The starting design was a 66-residue minibinder of three helices, set against the fatty acid-binding protein DegV from Bacillales. The structures and binding outcomes described here were all predicted, with no experimental measurement behind them.

Target sequence: MTTVKKVAWITDSSAYVPEKERTHKDLYIVPMNISFGNKIYKDGIDISPDELYVKMDEMKDIPKTSQPALSDFIDLYTKLKHDYDEAIAVHISGNLSGTYNVSNLAAKLTNFPVEVIDSRILSYPITMMINKGMKLHSNGMEAKEIADILRKEHTKYHNYILVGKLEQLYKGGRINGIQKMIGSLLNIHPILQINNGNVEIYKKSRTKNKAINTILEQFYIEKQKHTIKTVQVLHADAIDEAKSIRDKLVRQYDDIDVLIGPISQTIGVHGGKGSLTMIWKVD

Starting design: SMSLLARIVSAIFLGVPPGELDEDEQREAFIDTIRDNDDDDDDDDLSDDELDKEFEEFMEFIAELS

Here is the predicted structure of the unmutated complex.
């Protein structure tokens, strides 16, 4: 007789979790922190996307983000061990944040069976990994086997991040010492990637439109080589540009679904207003 | 540990995560990036000494972002 274990699903606020999925009764999202000087805000609780970009314009401080407190994970895992047999936690890349390490430490300190997963990525792919894990679990798969599958899943998500206006770099006392760096950023529109959990440069373009077209051309190339059914277009305060990209994609391809959503606040604060990210899963 | 903003800026100017380059390699990558991003005709006189000093300020700036 096989007993199906009750599993809690955990992530952090760097994941983009659409509103429909956020209400799932077994899903728990631990907020990361955003700070402006000595003022600290819990992402998605103490500050909204609209408030974030207003605060970025108003405050003199370069905003910072940090992992959730250890006590936040300990409190969560202590509660969950009374209601669940185990958990699966999927976090922002351990190379980009200490969140994975803090979650893992809390699981050990509470003696709660948690498969803690370094996703090696961020944003909506984490939600997709959780959705895949939930489906595998509903089909009877054990948490350890699910976790082994999800630890490899990041290689299926190809991502391109067009960096926005990095206006926060103009703050602080060192601007006179880094004027050539600042000036060079005015001339380029960098495209970054998350590869195996790390931020890397992909290409630099002289205009935003050329950068967007570079990403769209890369999508075309990969569409010829792979089965791609979903594309996410995530934005930092740039919904009209995200909609324009979606319109181009659905006009050219009749076999893809395009999700538009905000970049999570803990990511958008660093990439800056106007950031655009395209992510697609290859099958 | 580096902040995500520091990682973004490092990727733009160094090309790779900071731990993958020694200081001389970081300096060369930074200087090459400044020269490559430069609008050639208006900024011809980028002396090695000026760029070396700005690299030092850049590295301190990255540390402050973290």
């Amino acid at each position: 007789m096989t007993t199906v274990k009750k599993v809690a699903w955990i992530t952090d606020s760097s994941a983009y979790v659409p509103e429909k999925e956020r209400t799932h009764k077994d899903l728990y999202i631990v907020p990361m922190n955003i700070s402006f000087g000595n003022k600290i805000y819990k992402d998605g609780i103490d500050i909204s996307p609209d408030e974030l970009y207003v605060k970025m314009d108003e405050m003199k401080d370069i905003p910072k983000t940090s992992q959730p407190a250890l006590s936040d994970f300990i409190d969560l895992y202590t509660k969950l061990k009374h209601d669940y047999d185990e958990a699966i936690a999927v976090h922002i890349s351990g190379n980009l944040s200490g969140t994975y390490n803090v979650s893992n430490l809390a699981a050990k300190l509470t003696n709660f069976p948690v498969e803690v997963i370094d996703s090696r990525i961020l944003s909506y792919p984490i939600t997709m990994m959780i959705n895949k894990g939930m489906k595998l679990h509903s089909n009877g798969m054990e948490a350890k086997e699910i976790a082994d599958i999800l630890r490899k899943e990041h290689t299926k998500y190809h991502n391109y991040i067009l960096v926005g206006k990095l206006e926060q770099l103009y703050k602080g006392g060192r601007i006179n010492g880094i004027q050539k760096m600042i000036g060079s950023l005015l001339n380029i529109h960098p495209i970054l990637q998350i590869n195996n959990g790390n931020v890397e440069i992909y290409k630099k373009s002289r205009t935003k439109n050329k950068a967007i077209n570079t990403i769209l051309e890369q999508f075309y190339i990969e569409k010829q080589k792979h089965t791609i059914k979903t594309v996410q277009v995530l934005h930092a305060d740039a919904i009209d540009e995200a909609k324009s990209i979606r319109d181009k994609l659905v006009r050219q391809y009749d076999d893809i679904d395009v999700l538009i959503g905000p970049i999570s606040q803990t990511i958008g604060v660093h990439g800056g207003k106007g950031s655009l990210t395209m992510i697609w899963k290859v099958d | 540990s580096m902040s995500l903003l520091a990682r973004i800026v490092s990727a733009i100017f160094l090309g790779v995560p900071p731990g993958e380059l020694d200081e001389d390699e970081q300096r060369e990558a930074f200087i090459d990036t400044i020269r490559d991003n430069d609008d050639d005709d208006d900024d011809d006189d980028l002396s090695d000494d000026e760029l070396d000093k700005e690299f030092e300020e850049f590295m301190e700036f990255i540390a402050e972002l973290s």

The binder's first helix laid L4, I8, A11 and I12 along a largely hydrophobic target surface that included L96, L192, V199 and H270. Its second and third helices met the target's K180 and M181, with glutamates of the third pairing with the target's R174. Each round altered the template, the best design so far, and was judged against it. Below, swapped residues are the binder's and their contact partners are the target's.

The first round combined R7Q and E57A. R7 had hydrogen-bonded to the backbone of the target's N95 and rested on L96, while E57 had formed a salt bridge with R174. The pair was predicted to be neutral, and the template stayed. Q7 kept both contacts of the arginine. A57 gave up the bridge, which was perhaps dispensable with other glutamates nearby.

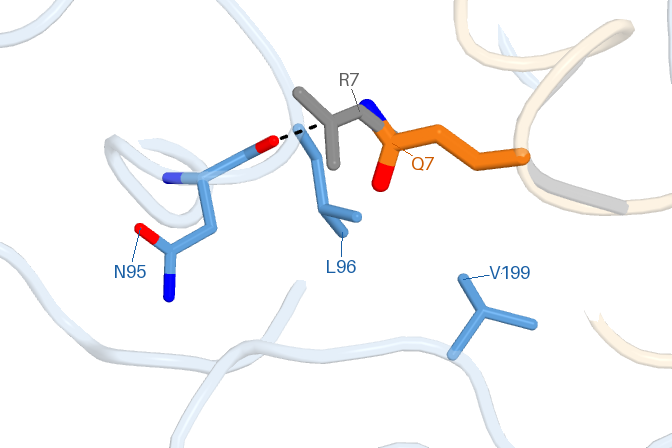
R7Q beside the target's N95, L96 and V199, with the old side chain gray, the new one orange and target residues blue. These views use one predicted model apiece and draw its polar contacts as dashes; a bond that most other predictions lack is treated as absent in the text.

Next came L5M, where leucine had touched the target's Q168, L169 and H270, and D36E, where the backbone had bonded to R206. Predicted affinity was about the same. Both conservative replacements kept their partners, and neither was adopted.

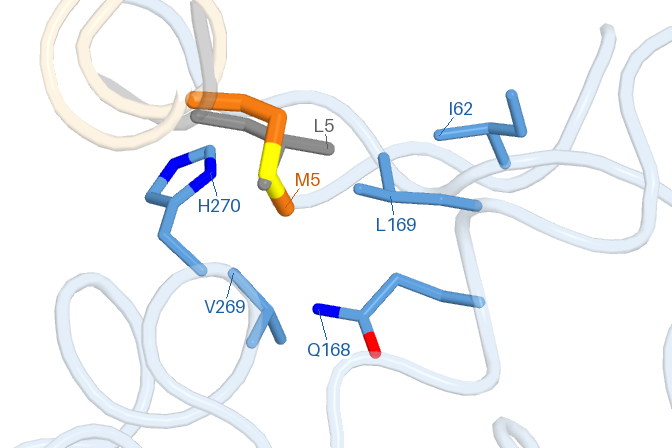
L5M with the target's Q168, L169 and H270.

Round three paired R7Q with E20F and F61L. E20 had no steady partner, whereas F61 had lain against the target's L169, R174, I178 and M181. The variant was a better predicted binder and became the template. Q7 now added hydrogen bonds to N198 and the backbone of V199, F20 leaned on N198, and the smaller L61 touched only R174. Closer engagement around N198 may have helped, but R7Q had brought no gain in the first round, and no swap could be credited alone.

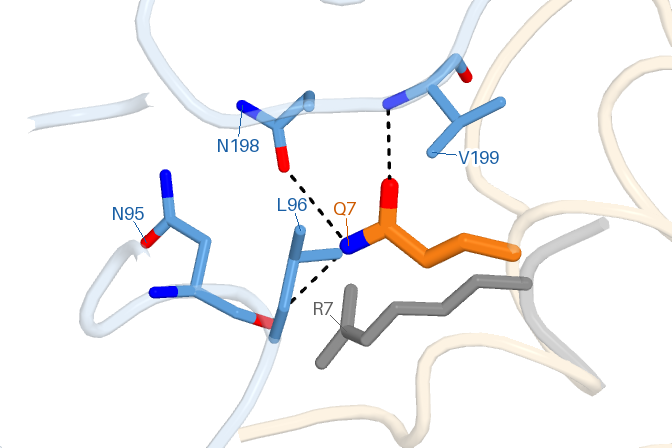
R7Q with the target's N95, L96, N198 and V199.

F20W, D39E and E54D followed. F20 had rested on the target's N198, D39 had grazed N187 and R206, and E54 had accepted hydrogen bonds from the backbone of Q179, K180 and M181. The set was predicted to be neutral and was left behind. W20 reached E200, and E39 formed a salt bridge with R206. The shorter D54 exchanged its backbone bonds for a bridge to K180, so gains and losses may have balanced.

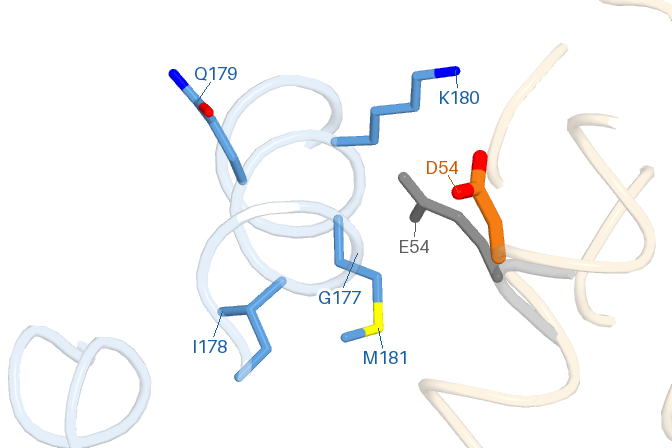
E54D with the target's G177 through M181.

Round five tried A11G, P17N and E54L. A11 had nestled against the target's L192, V199 and E200, P17 had touched N198, and E54 had held those backbone bonds. Predicted affinity was lower. N17 hydrogen-bonded to N198, but L54 touched only G177 and G11 scarcely reached the target. Glycine removed a well-placed methyl group and tends to loosen helices, a plausible cost, though the swaps were not separated.

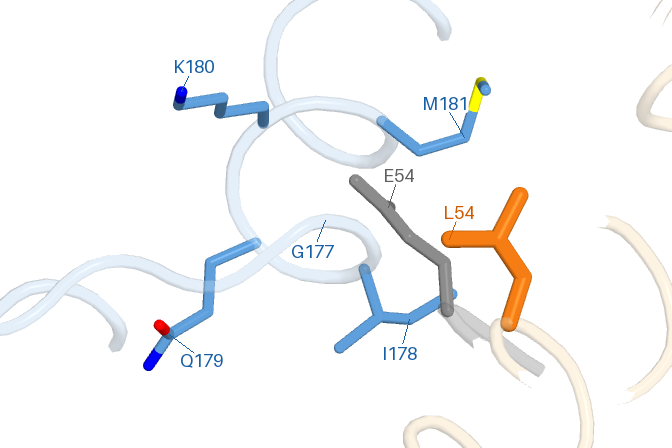
E54L with the target's G177 through M181.

In round six, S1L, I34P and L46Q replaced residues that had touched the target's N95, K180 and M181, and K180, respectively. The result was a far poorer predicted binder. It had no reliable docked position, so new contacts could not be read. Proline within the second helix was a reasonable suspect, since it cannot donate a helical hydrogen bond.

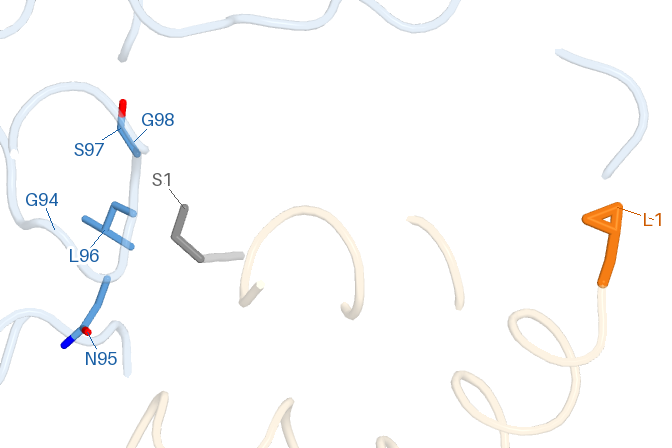
S1L, laid onto the earlier design's pose, near the target's G94 through G98.

The seventh round brought I8H, F13L and V16F. I8 had sat against the target's V163, L192 and H270, F13 against M181 and L185, and V16 against E200. These swaps were predicted to be strongly deleterious, and the binder's placement was again uncertain. A polar histidine may have suited the hydrophobic site poorly, although the size changes at 13 and 16 could also have mattered.

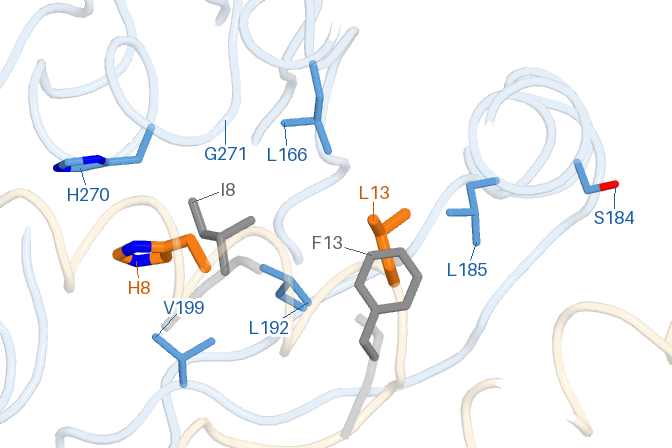
I8H and F13L near the target's L185, L192, V199 and H270.

A11P and E60Q then altered the alanine beside the target's L192, V199 and E200 and a glutamate bridged to R174. Predicted affinity was much lower. P11 lost L192, Q60 had no steady partner, and the binder's Q7 lost its bonds to N198 and V199. That damage a turn away suggested that proline had distorted the first helix.

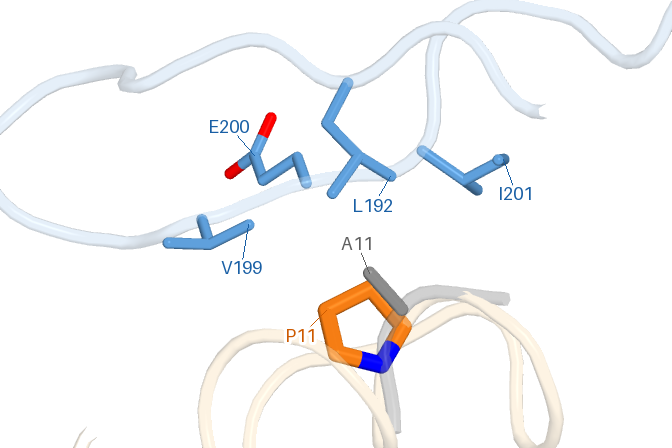
A11P with the target's L192, V199, E200 and I201.

Round nine introduced S3A, N37D and D39G. S3 and D39 had only brushed the target, while N37 had touched S184 and I188 and bonded to N187, K204 and R206. The combination was predicted to be neutral and was not kept. A3 met L96, G39 stayed marginal, and D37 formed a salt bridge with K204. An acid suited this basic patch but apparently offered little over the amide.

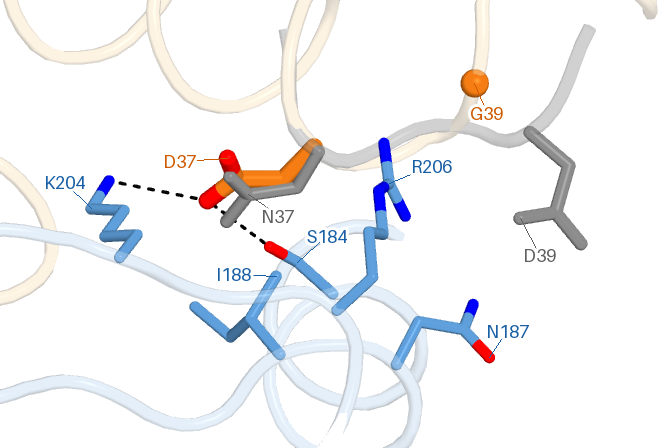
N37D and D39G near the target's S184, N187, I188, K204 and R206.

E54L returned in round ten, alongside M2A. The backbone of M2 had bonded to that of the target's N95, and E54 to that of Q179 through M181. Predicted affinity was essentially unchanged, and so was the template. A2 lost steady contact and L54 again touched only G177, while the binder's F13 gained I178 and I182. The glutamate's bonds were evidently expendable here, which pointed toward A11G or P17N in round five.

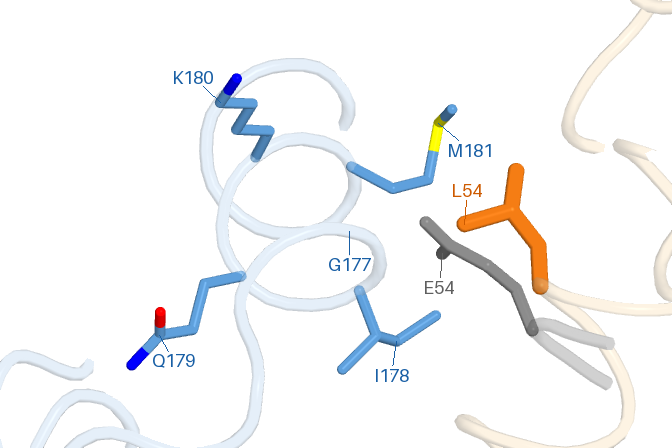
E54L with the target's G177 through M181.

Round eleven made L4M and L5G. L4 had been lodged among the target's L96, L122, I267 and H270, and L5 had rested on H270. The pair was predicted to be beneficial and entered the template. M4 kept the same partners, the backbone of G5 hydrogen-bonded to H270, and the binder's I12 gained L192. A flexible methionine beside a residue with no side chain may have let the helix settle closer, though neither swap was tested alone.

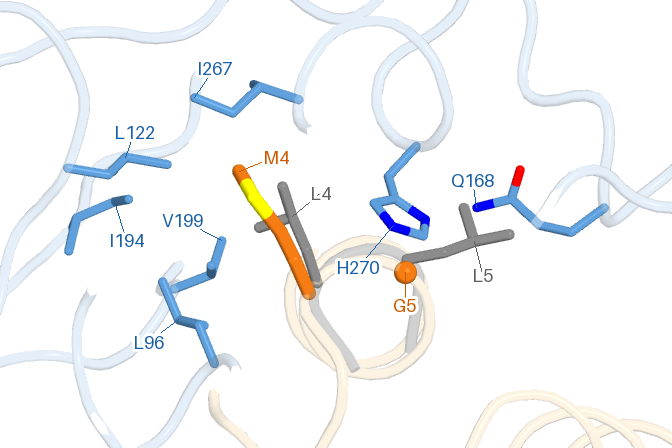
L4M and L5G with the target's L96, L122, I267 and H270.

I34M and E60K came next. I34 had lain on the target's K180, M181 and S184, and E60 had paired with R174. The variant was neither a better nor a poorer predicted binder and was set aside. M34 preserved the packing, while K60 lost the bridge. Tolerance of this charge reversal made proline the likelier culprit in round eight.

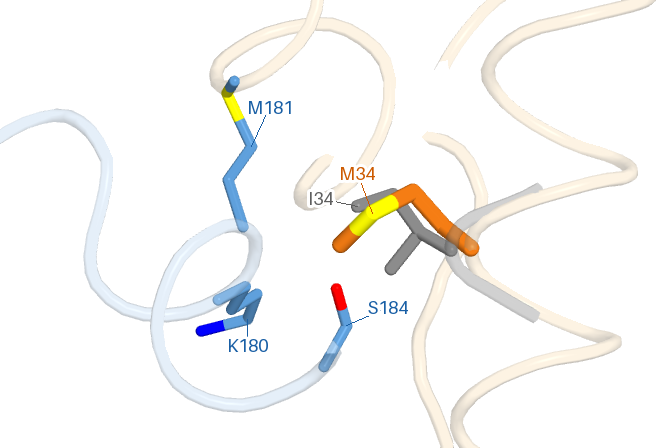
I34M with the target's K180, M181 and S184.

Round thirteen combined D22T, at a position with no steady contact, and E57A, whose glutamate had bridged to the target's R174 and touched G177 and I178. The effect was predicted to be neutral, leaving the template in place. T22 remained unengaged and A57 made only glancing contact. Again, a single bridge to R174 seemed to contribute little.

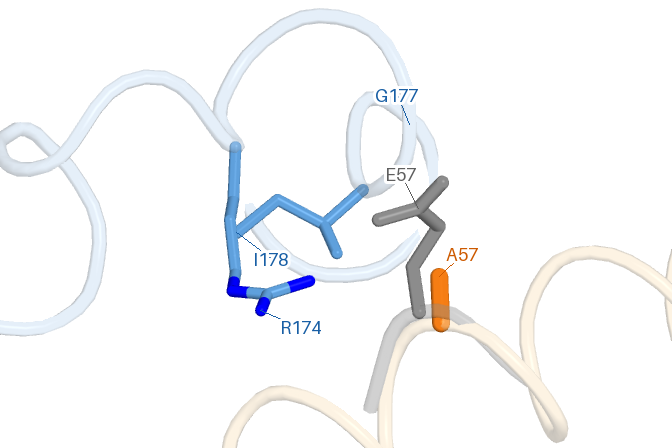
E57A with the target's R174, G177 and I178.

In round fourteen, D36E changed an aspartate now paired with the target's K204, and E54K changed the glutamate bonded to the backbone of Q179 through M181. This was a poorer predicted binder. E36 kept its bridge, but K54 only skimmed G177 and M181. Since D36E had been tolerated earlier, as had aspartate and leucine at 54, the likely problem was positive charge near K180 and the exposed backbone amides.

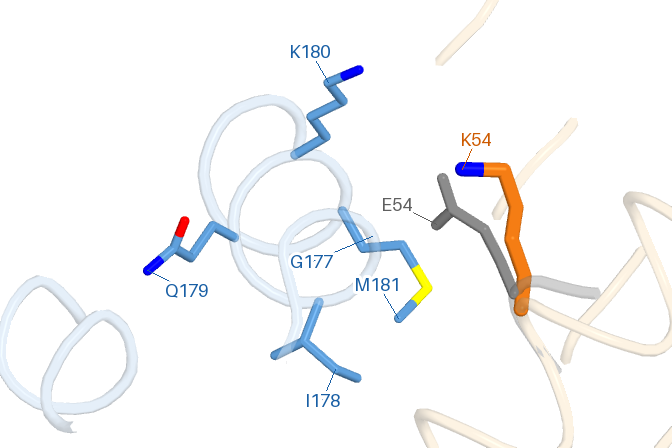
E54K with the target's G177 through M181.

I12V, P17Y and F20Y made up round fifteen. I12 had touched the target's L185, P190 and L192, P17 had touched N198, and F20 by now only grazed N198 and E200. Predicted affinity held level, and the swaps were dropped. V12 kept its partners and added L166, Y17 rested on N198, and Y20 hydrogen-bonded to it. These positions seemed to allow some latitude in size.

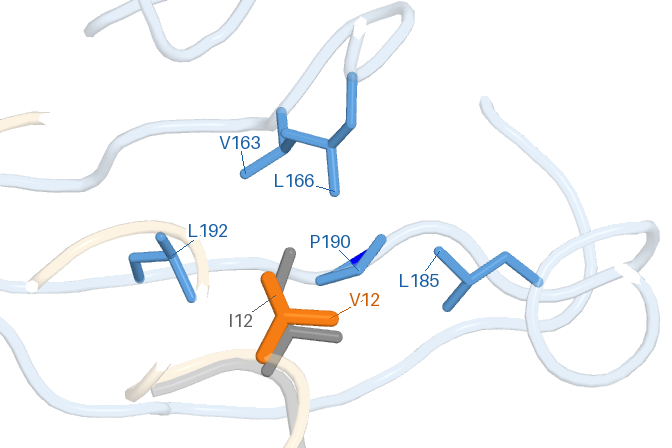
I12V with the target's L166, L185, P190 and L192.

Round sixteen tested I8V, E50N and F58Q. I8 had pressed on the target's L192 and H270, E50 had brushed K180, and F58 had covered M181. Predicted affinity was far lower. V8 kept its partners and N50 had none, while Q58 left M181. The binder's F13 also lost M181, and I12 lost L185 and L192. Replacing an aromatic ring with a polar amide may have disrupted this hydrophobic cluster, although the smaller valine could have shared the blame.

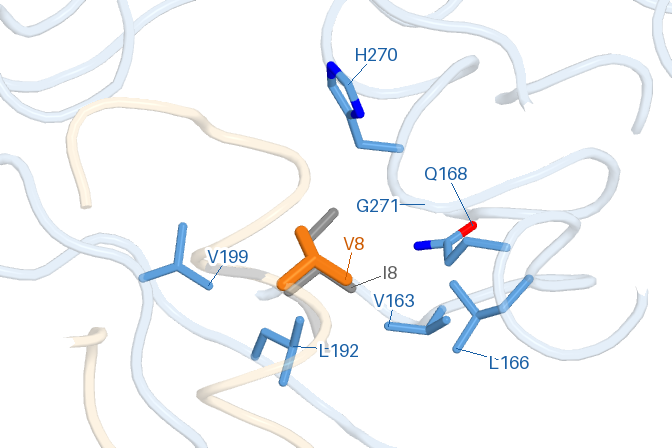
I8V with the target's V163, L166, L192 and H270.

The best design overall was the template from round eleven, carrying L4M, L5G, R7Q, E20F and F61L. It was a better predicted binder than the start, with a confidently modelled interface.

Final design: SMSMGAQIVSAIFLGVPPGFLDEDEQREAFIDTIRDNDDDDDDDDLSDDELDKEFEEFMELIAELS

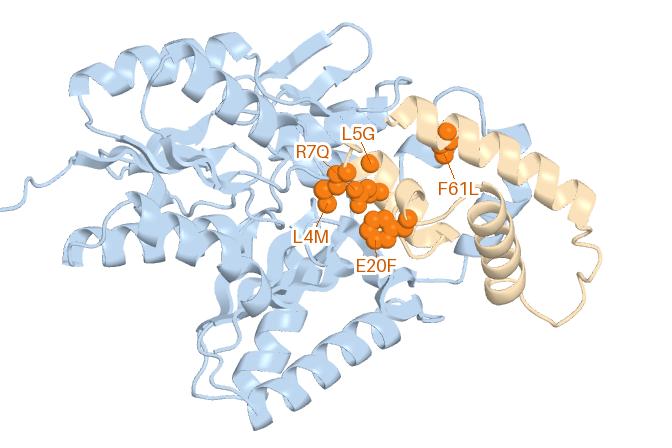
The final complex, with the target pale blue, the binder pale orange and side chains that differ from the start as orange spheres.

For this target, the predictions favored an intact first helix with methionine at 4, glycine at 5, isoleucine at 8, alanine at 11 and isoleucine or valine at 12, facing the target's L96, H270, L192 and V199. Glutamine at 7 supplied hydrogen bonds around N95, N198 and V199. The favored designs covered the target's M181 with phenylalanines at 13 and 58 and a nonpolar side chain at 34, while leucine served at 61. Individual salt bridges to R174 appeared optional, and added bridges to K204 or R206 brought no predicted gain. With the caution that all were tested alongside other swaps, the changes to avoid were proline at 11 or 34, glycine at 11, polar residues at 8 or 58, and positive charge at 54.